The target is a DUF7660 domain-containing protein from Gammaproteobacteria: MLEERILVENKSDLVSLIFSLVKDLRENPEAWQNGDLVSYLEAMAAWVEDMDGYYENTHQAQPECAALNVVADMLMAARVYE

The starting binder is a nanobody: QWQLVESGGGLVQAGGSLRLSCTASGFTISGFALGWYRQTAGNEREWVAWITDGGSPNYADSVKGRFTISRDNAKNTVYLQMNSLKPEDTAVYYCAALHLARPRSPDDIYWGQGTPVTVSS

Structure prediction before any mutation:
């Protein structure tokens, strides 16, 4: 179970967060509403469409284009990376 | 029934400290951003702090350096440590929760009932 999300301050933290998601999906699949790749990607896209409200409501700066481009690179690479 | 219950408010002298707690019942705080607002009579609620589901805090300029927000998901609780209190910090303090999956508007924020804090000079 993801009781505490890892605060991401560097690449190593991001890797750790990703592995914690992998572990949680394996151990607690029933807790995941979007436990398969198609539904997970669809939910991610839907959330991105609404994300401005989250940052506004929590008084955070909107993500910069550079940050969005990194996410895009990761998504494209993960399709084929060995 | 989903509830947020604040505690730890009270009367304190200027320069003093208080720690507010807010415990959720009926739901778990995993997946929520959690925050604190405050309100004086005749005014709108003023944002004080938020902490994301991932633990990243941010603060209003008026409290930065004096207040610290934290969360303990195992206890289903969010905290506000208030140091170096000033008379202008006197207000009713409200806990707030916003589900990560429901980010769209301020009307999606769940509110507690409030705990009064009085800072005497």
């Amino acid at each position: 179970m993801l009781e505490e999300r890892i605060l991401v301050e560097n690449k190593s933290d991001l890797v750790s967060l990703i592995f914690s998601l992998v572990k949680d999906l394996r151990e607690n699949p029933e807790a995941w509403q979007n436990g398969d790749l198609v539904s997970y990607l669809e939910a991610m896209a839907a959330w991105v469409e609404d994300m401005d409200g989250y940052y506004e409501n929590t008084h955070q700066a909107q993500p910069e284009c550079a940050a969005l481009n990194v996410v895009a690179d990761m998504l494209m690479a993960a399709r084929v990376y060995e | 029934q989903w509830q947020l219950v604040e505690s730890g408010g009270g009367l304190v002298q200027a320069g003093g400290s208080l720690r507010l707690s807010c415990t959720a019942s009926g739901f778990t705080i995993s997946g929520f951003a959690l925050g604190w607002y405050r309100q004086t009579a005749g005014n709108e609620r003023e944002w004080v702090a938020w902490i994301t589901d991932g633990g990243s805090p941010n603060y209003a300029d008026s409290v930065k350096g004096r207040f610290t927000i934290s969360r303990d998901n195992a206890k289903n609780t969010v905290y506000l440590q208030m140091n170096s209190l000033k008379p202008e910090d006197t207000a009713v303090y409200y806990c707030a929760a916003l589900h990560l999956a429901r980010p769209r508007s301020p009307d999606d924020i769940y509110w507690g009932q409030g705990t009064p804090v009085t800072v005497s000079s």

Residues are numbered sequentially along each chain, not by an antibody scheme. The site centers on a helical stretch of the target carrying Trp47, Asp50, Tyr54, Asn57 and Thr58. The binder's CDR3 loop lies along it, while CDR2 meets its end and the loop residue His59. All structures and outcomes here are computed predictions about the interface, not measurements.

## Leu98Lys

The Leu98Lys variant ranks about level with the starting design, which remains the running best. In CDR3, the leucine rests against the target's Asn57, while lysine also reaches the target's Tyr54 and Thr58. The wider contact brings no advantage, perhaps because tucking a charge into the interface has a cost.

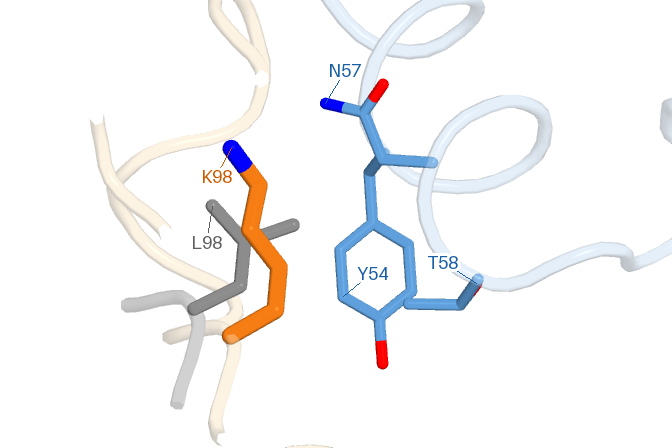
Leu98Lys, with the old side chain in gray, the new one in orange, and target residues Tyr54, Asn57 and Thr58 in blue. Throughout, dashed lines are the polar contacts of just the one model drawn; the description keeps to bonds found in a majority of the models.

## Gly54Leu and Pro57Thr

Together, Gly54Leu and Pro57Thr in CDR2 rank higher, and both are carried forward. The glycine only grazes the target's Arg5, Ile6 and Leu7, whereas leucine makes a hydrophobic contact with the target's Leu17. Binder position 57 has no consistent contact either way, and binder Leu100 loses its packing against target Trp47. The new leucine pairing is a plausible source of the gain, but neither substitution is tested alone.

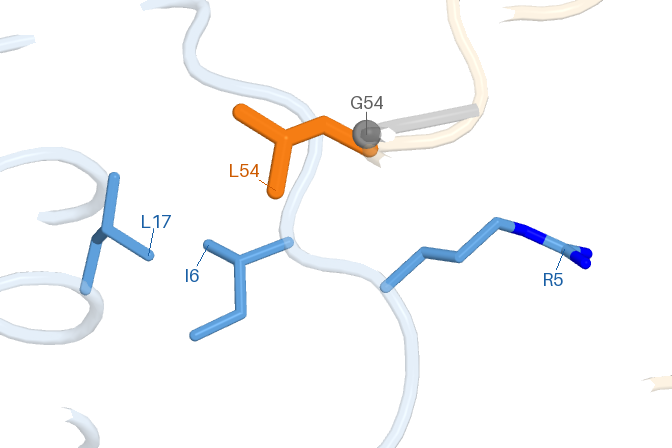
Gly54Leu with target residues Arg5, Ile6 and Leu17.

## Asp53Pro

Asp53Pro ranks lower than the running best. The CDR2 aspartate brushes the target's Arg5, and proline adds only a faint contact with the target's Tyr54. Although binder Asn73 gains a hydrogen bond to the backbone of target Glu3, proline's rigid ring may restrict the loop unfavorably.

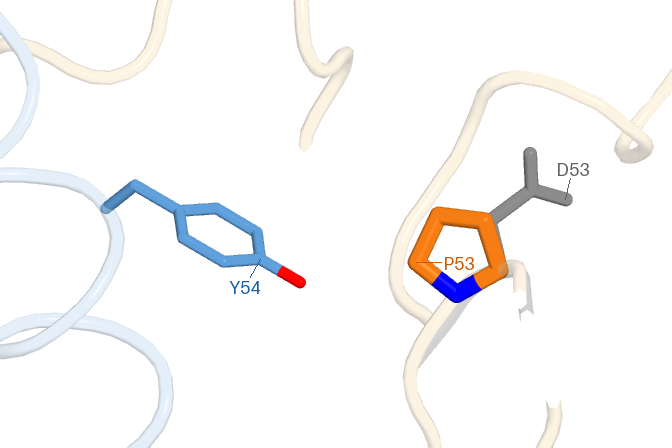
Asp53Pro beside the target's Tyr54.

## Ser56Gln

Ser56Gln leaves the ranking essentially unchanged and is not kept. The CDR2 serine skims the target's Leu7, and the longer glutamine skims both Leu7 and Gln60. Binder Trp50 picks up packing against target Asn57, but position 56 itself seems too peripheral for the extra length to matter.

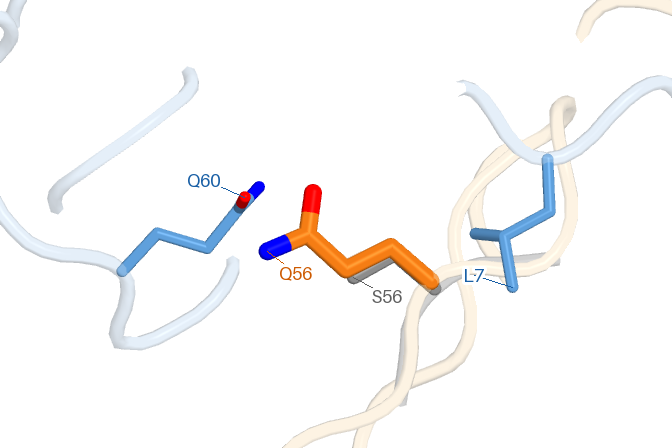
Ser56Gln with the target's Leu7 and Gln60.

## Ser105Gly

With Ser105Gly, the design ranks about the same, so serine stays. In the running best, this CDR3 residue has only marginal contact with the target's Asn57. Glycine hydrogen-bonds to that asparagine through its backbone, with no evident benefit.

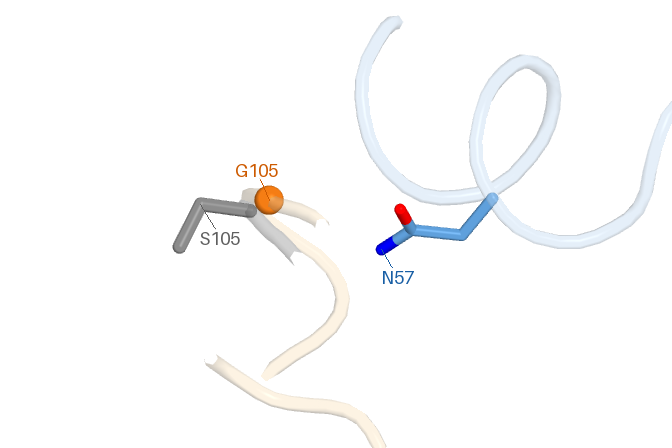
Ser105Gly next to the target's Asn57.

## Asn58Pro

The Asn58Pro substitution in CDR2 ranks lower. Asparagine hydrogen-bonds to the backbone of the target's Thr58 and His59, while proline, which has no hydrogen-bond donor, simply leans on His59. Losing these polar links probably outweighs a new backbone hydrogen bond between binder Leu54 and target Leu7.

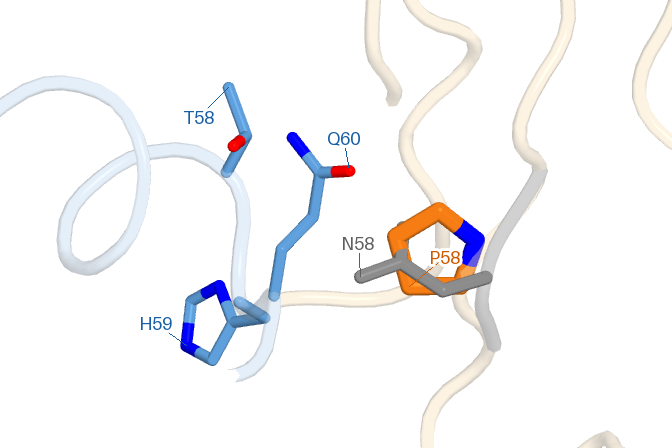
Asn58Pro with target residues Thr58, His59 and Gln60.

## Asn58Ser

Asn58Ser also ranks lower, leaving asparagine in place. Serine keeps the hydrogen bond to the target's Thr58 backbone but loses the one to His59, and binder Leu54 again bonds to target Leu7. Taken with proline, this suggests that the position needs both polarity and the reach of asparagine's amide.

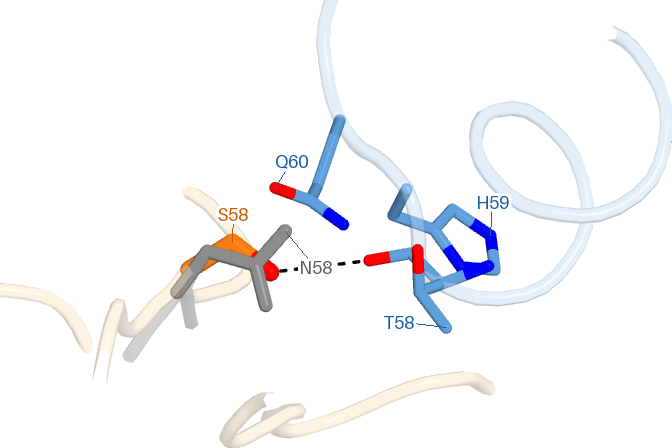
Asn58Ser with target residues Thr58, His59 and Gln60.

## Ser105His

Ser105His ranks on a par with the running best and is set aside. Like glycine, histidine turns serine's light contact with the target's Asn57 into a hydrogen bond from the binder's backbone. Such different residues behaving alike suggests that the side chain matters little here.

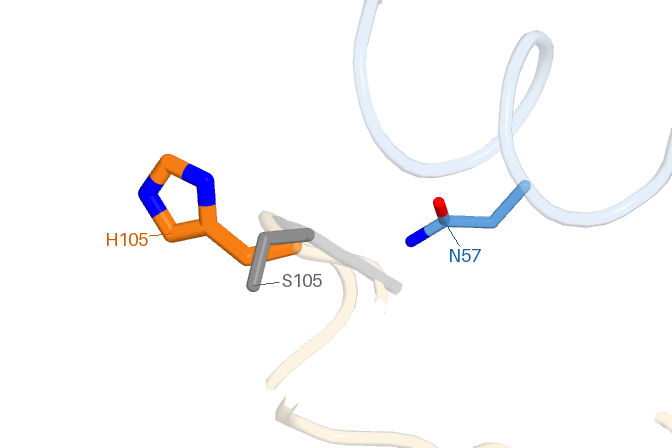
Ser105His next to the target's Asn57.

## Gly31Thr

In CDR1, Gly31Thr ranks higher and joins the running best. Neither residue makes lasting contact with the target, although binder Trp50 now packs against target Asn57. Threonine allows fewer backbone shapes than glycine and may steady the loop, which would help indirectly.

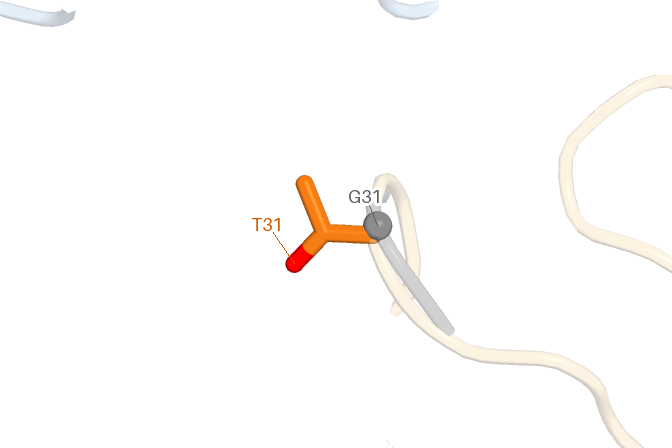
Gly31Thr, with no target residue close enough to draw.

## Trp50Gln and Thr52Trp

The variant combining Trp50Gln and Thr52Trp ranks far lower. In the running best, Trp50 of CDR2 lies against the target's Asn57 and Thr58 and hydrogen-bonds to the Asn57 backbone, while binder Thr52 just reaches the target's Tyr54 and Gln60. The variant cannot be placed reliably on the target, so its contacts are unknown. Removing a well-seated aromatic ring, adding bulk nearby, or both could be responsible.

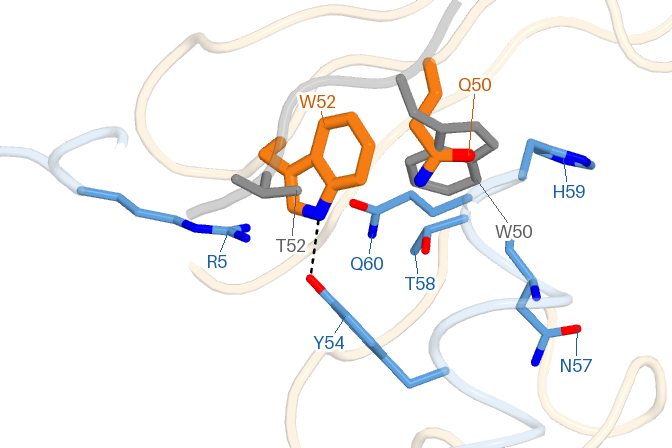
Trp50Gln and Thr52Trp with target residues Arg5, Tyr54, Asn57, Thr58, His59 and Gln60.

## Leu98Lys in a new background

Applied to the current running best, Leu98Lys ranks far lower. Lysine again extends leucine's contact with target Asn57 to Tyr54 and Thr58. Binder Ala33, Leu100 and Pro103 gain packing, but binder Trp50 loses its packing against target Asn57, as does binder Arg71 against target Arg5. This substitution is neutral in the starting design, so the changes adopted since then appear to leave the interface less able to accommodate lysine.

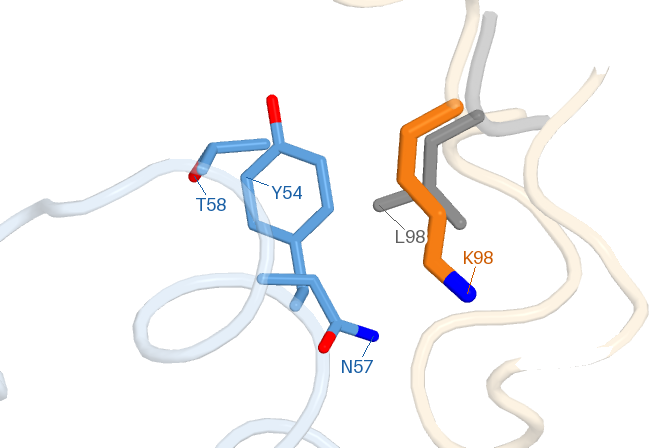
Leu98Lys with target residues Tyr54, Asn57 and Thr58.

## Ala101Gly

Ala101Gly moves the design higher in the ranking and is retained. This CDR3 position has no stable contact with the target before or after, so the contacts do not explain the result. One possibility is that glycine lets the loop adopt a less strained shape.

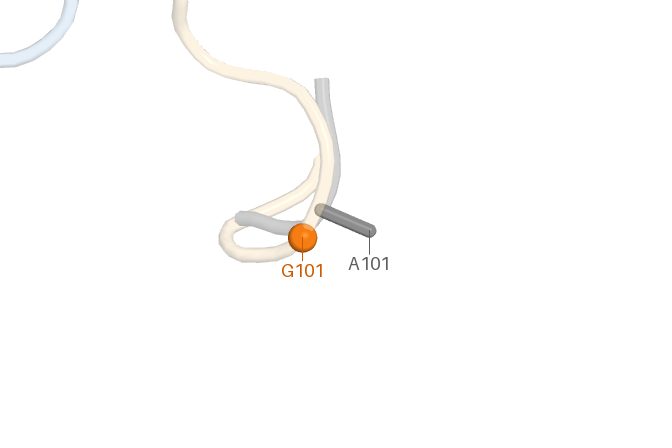
Ala101Gly, with no target residue near enough to show.

## Gly55Thr

The Gly55Thr variant ranks far lower. The CDR2 glycine lightly touches the target's Arg5 and Leu7, and threonine keeps only the touch on Leu7. Binder Thr52 and Asp53 gain contacts with target Arg5, but packing is lost between binder Leu54 and target Leu17, and between binder Arg71 and target Arg5. A branched side chain may force this turn out of a shape that glycine permits.

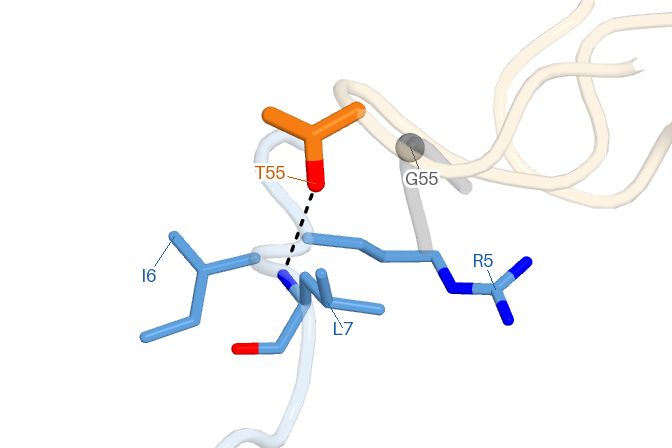
Gly55Thr with the target's Arg5, Ile6 and Leu7.

## Asp53Gln and Leu98Tyr

Pairing Asp53Gln with Leu98Tyr sends the ranking far lower. Glutamine hydrogen-bonds to the target's Tyr54, which aspartate only grazes. Tyrosine keeps leucine's packing against target Asn57, adds a hydrogen bond to it and also meets Tyr54. However, binder Pro103 and Ser105 lose their backbone hydrogen bonds to that asparagine, and binder Trp50 stops packing against it. The new contacts may displace better ones, though the effects of the two substitutions cannot be separated.

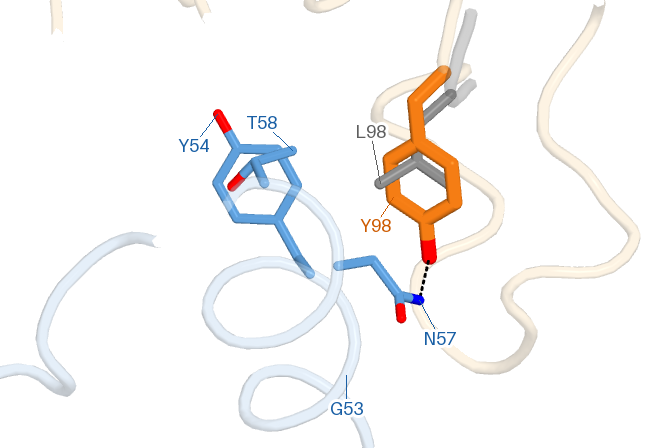
Leu98Tyr with target residues Gly53, Tyr54, Asn57 and Thr58.

## Leu98Trp and Pro103Phe

With Leu98Trp and Pro103Phe in CDR3, the design ranks far lower. Beforehand, the leucine rests on target Asn57, while the proline sits against target Trp47 and Tyr54 and makes backbone hydrogen bonds to Tyr54 and Asn57. Afterward, the prediction yields no dependable arrangement of the complex. The large rings may crowd the helix, but either substitution could be the cause.

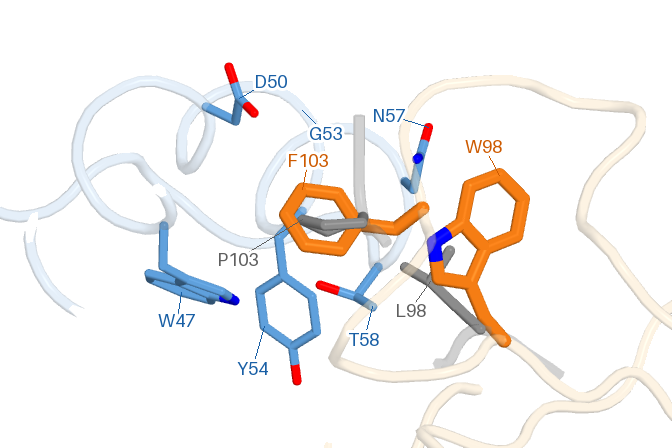
Leu98Trp and Pro103Phe with target residues Trp47, Asp50, Gly53, Tyr54, Asn57 and Thr58.

## Pro103Met

Pro103Met ranks higher and becomes part of the running best. Methionine preserves proline's packing against the target's Trp47 and Tyr54 and its backbone hydrogen bond to Asn57. It also reaches target Asp50, which binder Arg104 now packs against too. The backbone bond to Tyr54 is lost, as is binder Trp50's packing on Asn57, but a flexible, nonpolar side chain may fit the target's aromatic surface well enough to outweigh this.

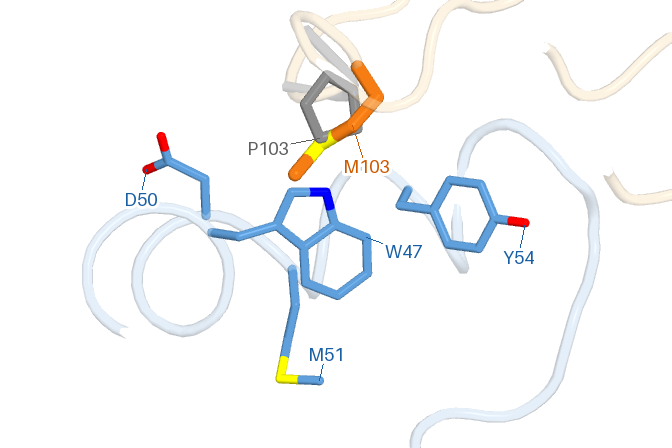
Pro103Met with target residues Trp47, Asp50, Met51 and Tyr54.

## What the predictions favor

The overall best design carries Gly31Thr, Gly54Leu, Pro57Thr, Ala101Gly and Pro103Met. It ranks far higher than the start, and its interface is predicted with confidence.

Its sequence is: QWQLVESGGGLVQAGGSLRLSCTASGFTISTFALGWYRQTAGNEREWVAWITDLGSTNYADSVKGRFTISRDNAKNTVYLQMNSLKPEDTAVYYCAALHLGRMRSPDDIYWGQGTPVTVSS

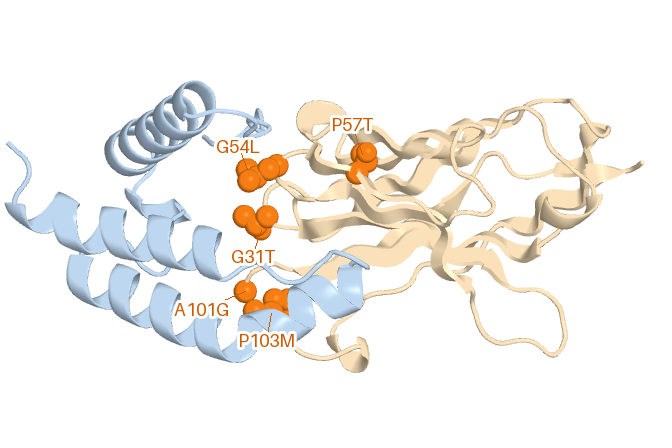
The final complex, with the target in pale blue, the binder in pale orange, and side chains that differ from the start as orange spheres.

Along the target's helix, the predictions favor nonpolar, nonaromatic side chains in CDR3: Leu98 against target Asn57, Leu100 against target Tyr54, and Met103 across target Trp47, Asp50 and Tyr54. Beside them, the binder's positively charged Arg104 forms a salt bridge with target Asp50, while binder position 105 bonds through its backbone and tolerates varied side chains.

At the helix's end, they favor keeping the binder's aromatic Trp50 and the amide of Asn58, which hydrogen-bond to the target's backbone, with the binder's own Trp47 against target His59. Nearer the target's N terminus, the backbones of binder Ser30 and Asp53 bond to target Arg5, and the binder's hydrophobic Leu54 meets target Leu17. Away from direct contact, threonine at binder position 31 and glycine at 101 are preferred.

The changes to avoid in the binder are proline at 53 or 58, shortening Asn58 to serine, replacing Gly55 with threonine, and lysine at 98 once the other loops have changed. Large new aromatics at 52, 98 or 103 also look risky, although each is tested only in a pair. Above all, the predictions favor preserving the hydrogen bonds around the target's Asn57, Thr58 and His59 over simply adding contacts.